# Nanobody substitutions against a Pseudomonadota response regulator

The target is a response regulator from Pseudomonadota, possibly a single domain of it.

Target sequence: VMTRVLIIEDEESYREATAFMLRKEGFEVNTAANGADGLEIYSHNGADIVLLDLMMPGLPGTEVCRQLRQRG

Starting nanobody, numbered sequentially along the chain: QVQLVESGGGSVQAGGSLRLSCAASGYTLSNFIIGWFRQAPGKEREGVAALSTRSGSTYYADSVKGRFTVSLDNAKNTVYLQMNSLKPEDTALYYCAALRLLGGGGIEIKRFEYWGQGTQVTVSA

Structure prediction before any mutation:
Amino acid sequence: VMTRVLIIEDEESYREATAFMLRKEGFEVNTAANGADGLEIYSHNGADIVLLDLMMPGLPGTEVCRQLRQRG
Amino acid sequence: QVQLVESGGGSVQAGGSLRLSCAASGYTLSNFIIGWFRQAPGKEREGVAALSTRSGSTYYADSVKGRFTVSLDNAKNTVYLQMNSLKPEDTALYYCAALRLLGGGGIEIKRFEYWGQGTQVTVSA
Repeated sequence: VMTRVLIIEDEESYREATAFMLRKEGFEVNTAANGADGLEIYSHNGADIVLLDLMMPGLPGTEVCRQLRQRG
Repeated sequence: QVQLVESGGGSVQAGGSLRLSCAASGYTLSNFIIGWFRQAPGKEREGVAALSTRSGSTYYADSVKGRFTVSLDNAKNTVYLQMNSLKPEDTALYYCAALRLLGGGGIEIKRFEYWGQGTQVTVSA
């Protein structure tokens, strides 16, 4: 069973590098460019670990964190 | 608590080489991904290279592949970025960051937690 990681990061180069490395480490990785898309992916696919950049534009990272924790 | 200190930046002519160091203190670097990033004025931040201290796996951006090499010295708790055949386009502030690979159970909110202050690399034509 692979640990599922969701990366929520608006900067593409950073997001791609991180996803690549985590997949090489044996994680199942989904990515999102913003908090709203991230929450949608989480609702559909779930995740065991969420990597969240709190400095994202749009939905504040702190609000994303709060909504994710309500499900746990 | 991990602290990261970059060093090795400076000015070189095109075609030259530099080796950057990312020294960690506070924790032994095990089970981390150590990433090297750069940002030039007016440009977006760019992931350059990364190394897993757990597996030794590496990543290189296409723009640096074949010229840059990332490595780990466990005894010195230091990750290196060897930069060869430098080009003016490599001019940027370079910094390292660490991502812990494992955490506790359940949903964990994580980002690259530890960042150095950056070291300037300037490549003149």

All structures and binding outcomes here were computed, and none was measured in an experiment.

## The first helix and the central strand

The first mutant combined I33V in CDR1, A50P in CDR2 and I109Q in CDR3. Ile33 had rested on target Met21 and Leu22, Ala50 on Met21, and Ile109 among Val50, Leu52, Cys65 and Leu68. It would seem that these substitutions left predicted affinity lower, so the starting nanobody remained the working design. The mutant could not be placed reliably. Polar glutamine may have suited its greasy surroundings poorly, though proline could also have distorted the binder's backbone.

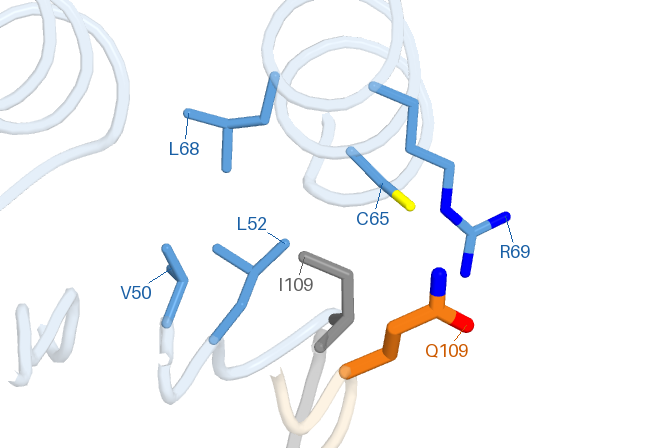
I109Q near target Val50, Leu52, Cys65 and Leu68, with the old side chain gray, the new one orange and target residues blue. Here and below, any dashes link polar atoms that lie close in one sampled model; the text counts only contacts that most of the models share.

Next came L102F, at a CDR3 leucine with no lasting hold on the target. With this substitution, predicted affinity held about steady, and the working design was unchanged. Phe102 only grazed target Ile49, probably burying too little surface to matter.

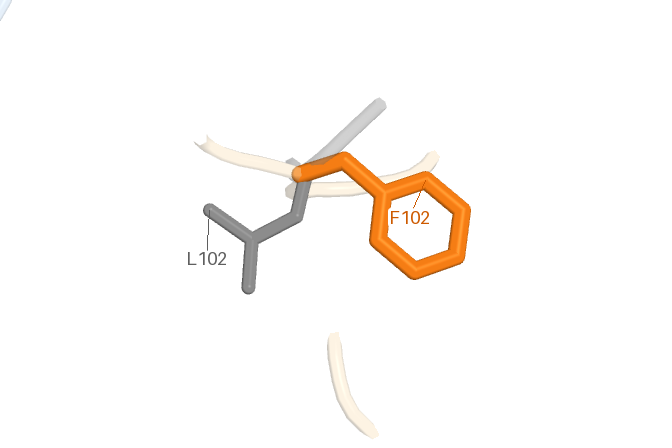
L102F, with no target residue near enough to draw.

L102F was then joined by E108R and I109L. Glu108 had made a backbone hydrogen bond to target Val50, beside Ile109 in its hydrophobic niche. Adding the three was expected to make binding tighter, and this mutant became the working design. Arg108 lay across target Ile49 and Leu51 and paired its backbone with Val50 and Leu52, while Leu109 met Leu54 and Cys65. Binder Gly106 gained backbone bonds to target Asp48 and Val50, although Lys110 lost its bond to Val50. Phe102 had no stable contact, so the benefit plausibly came from CDR3 resettling along the target's central strand.

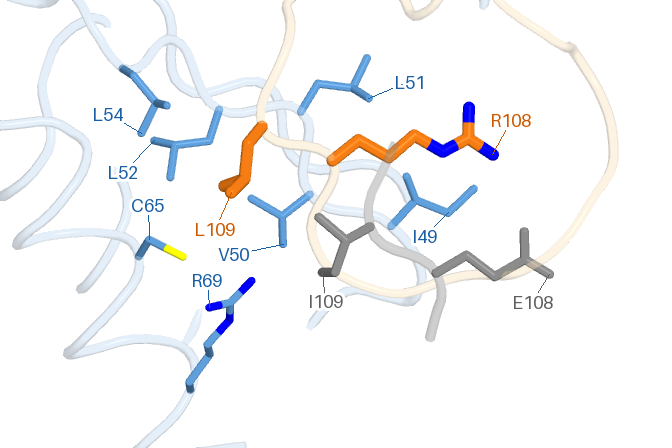
E108R and I109L beside target Ile49, Val50, Leu51, Leu52, Leu54 and Cys65.

## Helical surfaces around Met21 and Cys65

I33T and S52M altered the isoleucine covering target Met21 and Leu22 and a CDR2 serine that hydrogen-bonded to target Glu25. When both were made, predicted binding went down sharply, and they were dropped. No dependable complex emerged. Threonine offers less hydrophobic surface and methionine lacks serine's hydroxyl, so either could have been responsible.

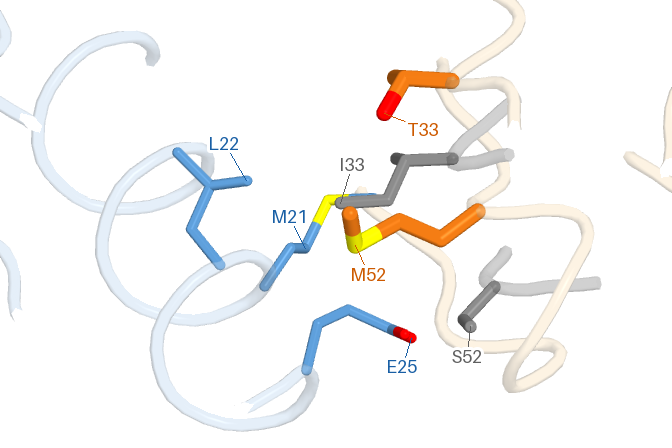
I33T and S52M near target Met21, Leu22 and Glu25.

G104A, I107N and L109I all lay in CDR3. Gly104 had brushed target Ile49, Ile107 had touched Leu52, Cys65, Leu68 and Arg69, and Leu109 had met Leu54 and Cys65. The trio appeared to leave predicted affinity about where it was, and was not carried forward. Ala104 and Asn107 made no persistent contacts, but Ile109 reached target Leu52, Cys65 and Arg69, perhaps standing in for Ile107. Backbone bonds were also traded, with binder Gly106 letting go and Lys110 regaining target Val50.

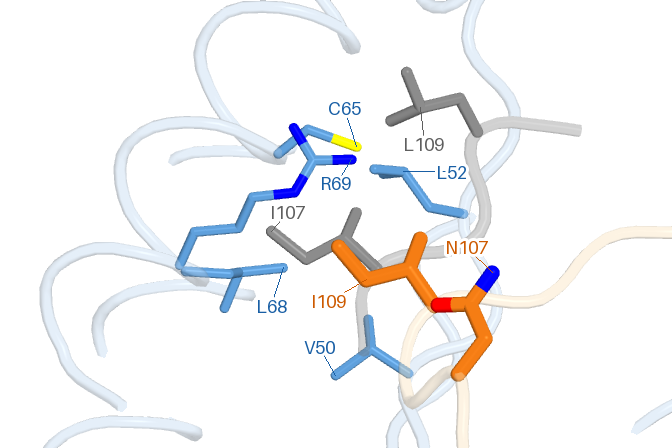
I107N and L109I near target Leu52, Cys65, Leu68 and Arg69.

The following mutant carried I33Q, L101R and R108L. Ile33 had covered target Met21 and Leu22, Leu101 in CDR3 had leaned on Glu25, and Arg108 had run along the central strand. Through these changes, computed affinity fell steeply, and the working design stood. The binding mode became uncertain. Glutamine against two hydrophobic side chains was a plausible liability, but its effect could not be separated from the others.

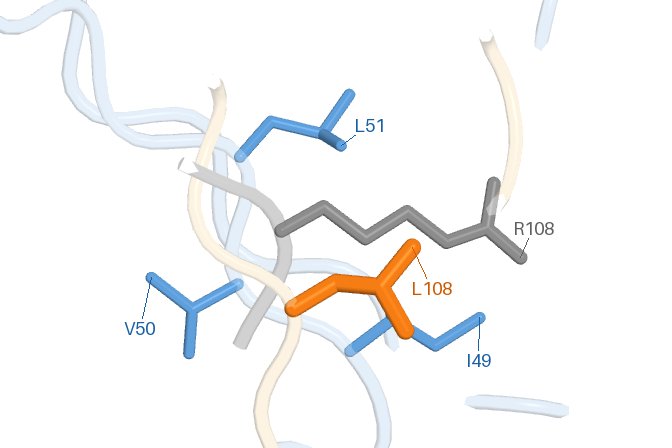
R108L beside target Ile49, Val50 and Leu51.

S57T and Y59R in CDR2 came with L101K. Ser57 had touched target Lys24, Tyr59 had spread over Ala17, Phe20 and Met21, and Leu101 had met Glu25. Adding them was predicted to make binding much weaker, so none was kept. The mutant found no convincing position on the target. Replacing an aromatic ring with a charged group may have spoiled the fit to this nonpolar helix face.

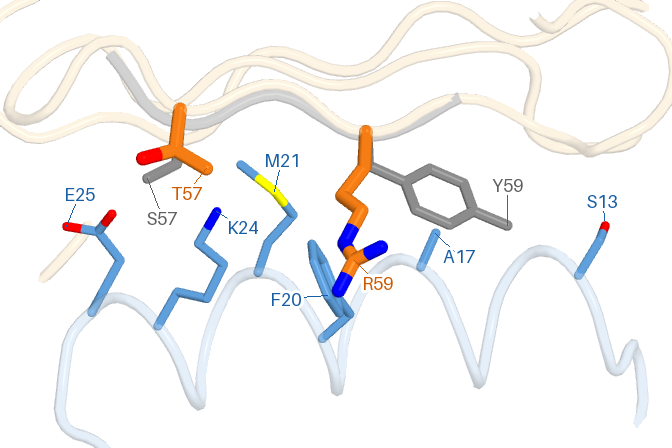
S57T and Y59R near target Ala17, Phe20, Met21 and Lys24.

A50L enlarged a CDR2 alanine that had touched only target Met21. With this single substitution, predicted binding went up, and the mutant became the working design. Leu50 kept Met21 and also reached target Ala17, while binder Phe112 gained contact with Thr18. The longer hydrophobic side chain probably filled space that alanine had left empty against the helix.

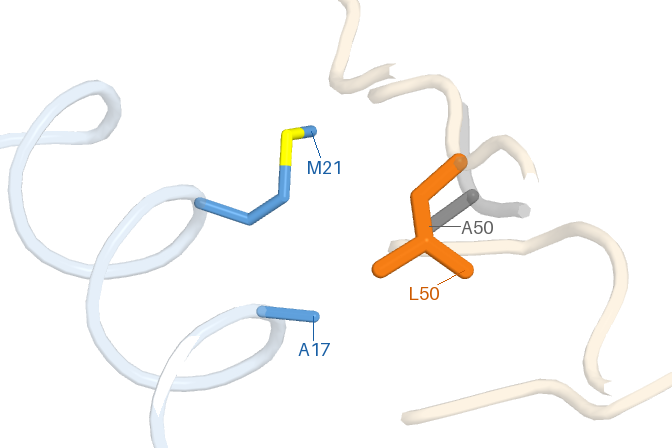
A50L beside target Ala17 and Met21.

## The Tyr14 patch and Glu25

R54H, G106Q and R111V were made together. Arg54 in CDR2 had formed a salt bridge with target Glu25 and a hydrogen bond to its backbone. In CDR3, Gly106 had paired with the backbone of target Asp48, and Arg111 had touched Tyr14 and formed a salt bridge with Glu9. It would seem that the combination left predicted affinity far higher, and it became the working design.

His54 still hydrogen-bonded to target Glu25, and the backbone of Gln106 paired with Val50. Val111 nestled among target Ile7, Tyr14, Thr18, Leu51 and Asp53, while framework Arg45 gained a salt bridge to Asp53. A compact nonpolar residue may have suited this largely hydrophobic recess better than arginine, although no mutant isolated that effect.

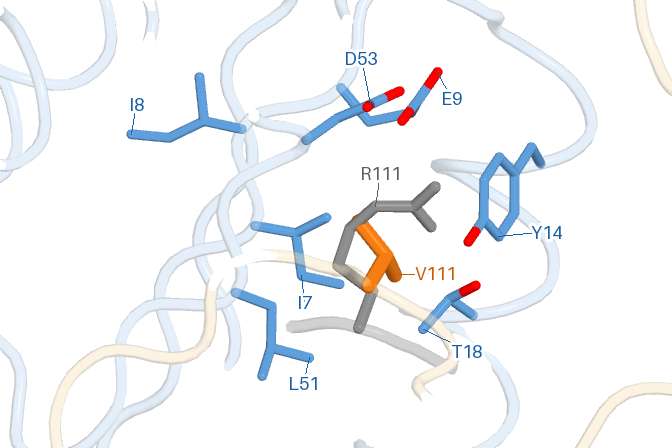
R111V among target Ile7, Glu9, Tyr14, Thr18, Leu51 and Asp53.

S52H, L101R and F112L followed. Ser52 and Leu101 had both engaged target Glu25, and Phe112 in CDR3 had lain against Tyr14 and Thr18. Once the binder was modified this way, its modelled affinity fell a long way, and the substitutions were discarded. No trustworthy arrangement was found. Histidine might have crowded Glu25, or leucine might have covered Tyr14 less well than a ring did.

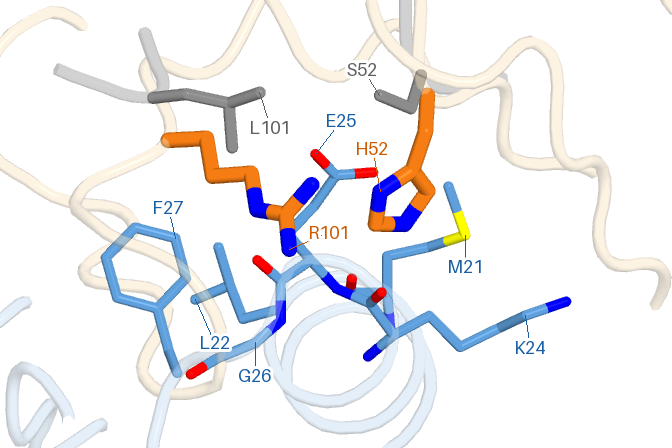
S52H and L101R near target Met21, Lys24, Glu25 and Phe27.

R108V and V111R replaced the arginine paired with target Val50 and Leu52 and the valine in the recess by Tyr14. Adding the pair was expected to weaken binding greatly, and the working design stayed. The complex could not be modelled with confidence. Restoring Arg111 presumably undid valine's close fit, but earlier designs had accommodated that arginine, so Val108 may have shared the blame.

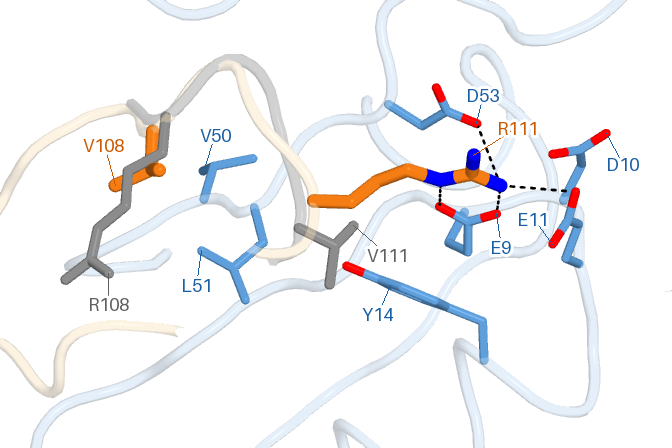
R108V and V111R near target Glu9, Tyr14, Val50, Leu51 and Asp53.

Y59V, L109I and V111I changed the tyrosine over target Ala17, Phe20 and Met21, the leucine on Cys65, and the recessed valine. With these in place, computed binding dropped markedly, and the mutant was set aside. Val59 no longer reached target Ala17, and Ile109 touched Leu54 instead of Cys65. Ile111 met target Glu9, Tyr14 and Leu51 but lost Ile7, Thr18 and Asp53, and framework Glu44 and Arg45 lost contacts with Glu11. Ile109 had been tolerated before, which suggested the smaller residue at 59 or the larger one at 111 as the cause.

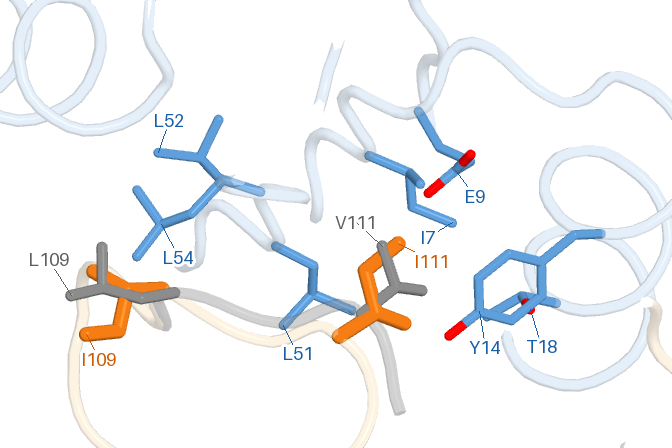
L109I and V111I near target Ile7, Glu9, Tyr14, Thr18, Leu51 and Leu54.

## CDR3 and its neighboring loops

G105P and E113Q altered a CDR3 glycine that had skimmed target Ile49 and a glutamate with no regular partner. These substitutions appeared to leave predicted affinity higher, and both entered the working design. Pro105 had no sustained contact and Gln113 only brushed target Leu51, but binder Gln106 gained hydrogen bonds to target Tyr42 and the backbone of Ala47. The effect was probably indirect: proline may have stiffened the loop, or removing a negative charge may have helped against this acidic target.

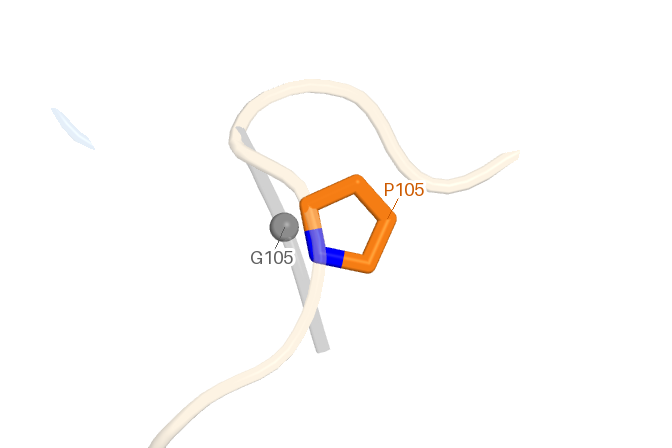
G105P, with no target residue close enough to show.

I33F, L99F and V111M enlarged three hydrophobic residues. Ile33 had touched target Met21 and Leu22, Leu99 in CDR3 had touched Leu22, and Val111 had sat among Ile7, Tyr14, Thr18 and Leu51. Through this enlargement, predicted affinity fell heavily, and the working design was retained. The mutant had no well-defined placement, perhaps because these sites were already full.

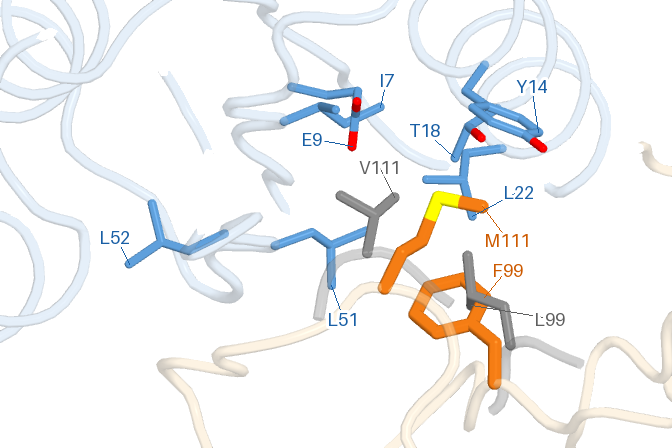
L99F and V111M near target Ile7, Tyr14, Thr18, Leu22 and Leu51.

S52H returned alongside Y59D and I107V. Ser52 had bonded to target Glu25, Tyr59 had covered Ala17, Phe20 and Met21, and Ile107 had rested on Leu68 and Arg69. Adding these was predicted to make binding far weaker, so they were left out. The modelled complex was unreliable. Aspartate on a nonpolar surface and histidine at Glu25 seemed likelier causes than trimming Ile107, which had earlier been replaced with little net effect.

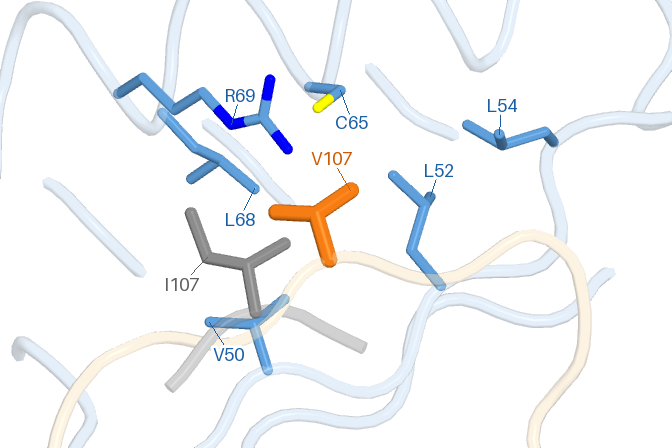
I107V near target Leu52, Cys65, Leu68 and Arg69.

L51I and F102Y changed a CDR2 leucine at the fringe of target Met21 and the phenylalanine that by then rested on target Phe27. When both were made, predicted binding stayed roughly put, as did the working design. Ile51 still just skimmed Met21 and Tyr102 still met Phe27, so these conservative substitutions apparently preserved what was there.

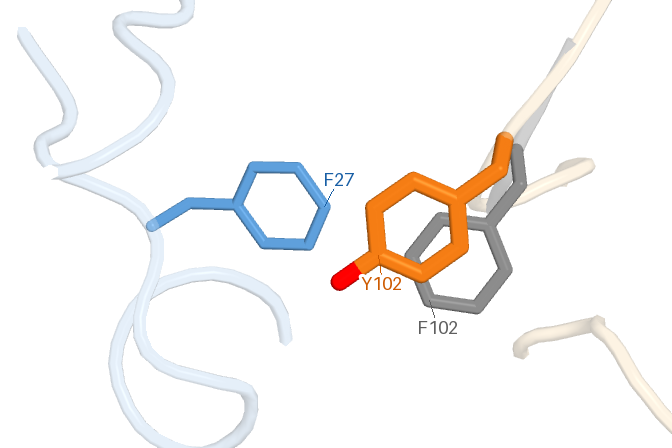
F102Y beside target Phe27.

S55N, L99N and F102V replaced a CDR2 serine bonded to target Glu25, the leucine on Leu22 and the ring on Phe27. It would seem that they left computed affinity much lower, and none was adopted. No credible binding mode remained. Losing hydrophobic cover at either CDR3 position could have explained this, as could disturbing the serine's hydrogen bond.

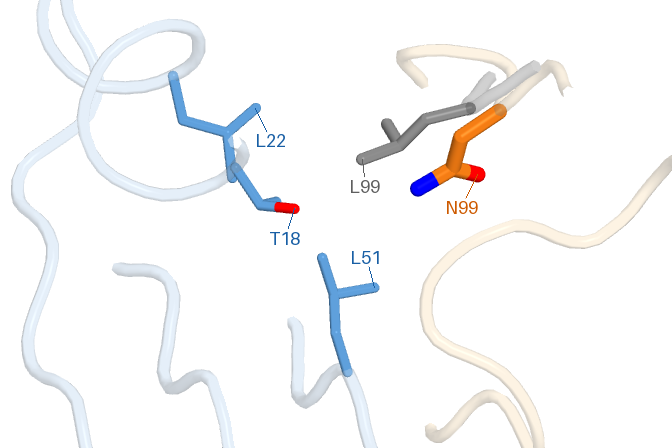
L99N near target Thr18, Leu22 and Leu51.

L99G removed the side chain that had touched target Leu22. Through this substitution alone, predicted affinity fell sharply, and the working design was kept. Gly99 made no lasting contact, binder Ile33 also lost target Leu22, and framework Glu44 lost Glu11 and Glu12. Leu99 therefore seemed to support the wider interface, with glycine likely leaving a cavity and a looser loop.

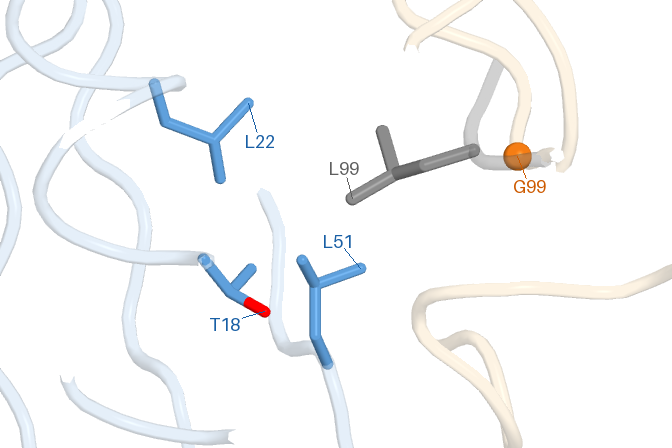
L99G near target Thr18, Leu22 and Leu51.

## What the predictions favor

The best design overall carried A50L, R54H, L102F, G105P, Q-bearing substitutions G106Q and E113Q, and E108R, I109L and R111V. It had a confidently modelled interface and was predicted to bind far better than the starting nanobody.

Final sequence: QVQLVESGGGSVQAGGSLRLSCAASGYTLSNFIIGWFRQAPGKEREGVALLSTHSGSTYYADSVKGRFTVSLDNAKNTVYLQMNSLKPEDTALYYCAALRLFGGPQIRLKVFQYWGQGTQVTVSA

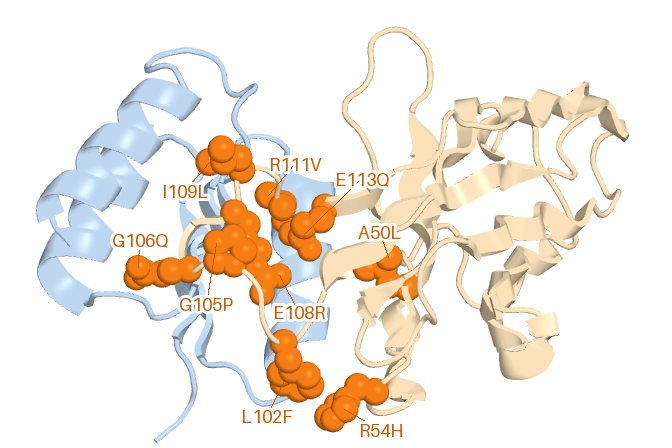
The final complex, with the target pale blue, the binder pale orange and side chains that differ from the start as orange spheres.

Along the target's first helix, the predictions favored hydrophobic side chains of fitting size: binder Leu50 against Ala17 and Met21, Ile33 and Leu99 against Leu22, and aromatic Tyr59 over Phe20 and Met21. Target Tyr14 was surrounded by binder Phe37, Phe112 and Trp115, with compact Val111 in the adjoining recess.

The best design also paired the CDR3 backbone at Gln106, Arg108 and Lys110 with the target's central strand, and set nonpolar Ile107 and Leu109 against the helix bearing Cys65. Its polar anchors were binder Ser52, His54 and Ser55 around target Glu25, and Arg45 among target Glu9, Glu11 and Asp53.

The clearest thing to avoid was stripping the side chain from binder position 99. The predictions also disfavored mutants that replaced Ile33 or Tyr59, enlarged Ser52 or Val111, put a positive charge at 101, or placed leucine or valine at 108. Those substitutions always came in groups, so the case against each was less certain than the evidence for leucine at positions 50 and 99.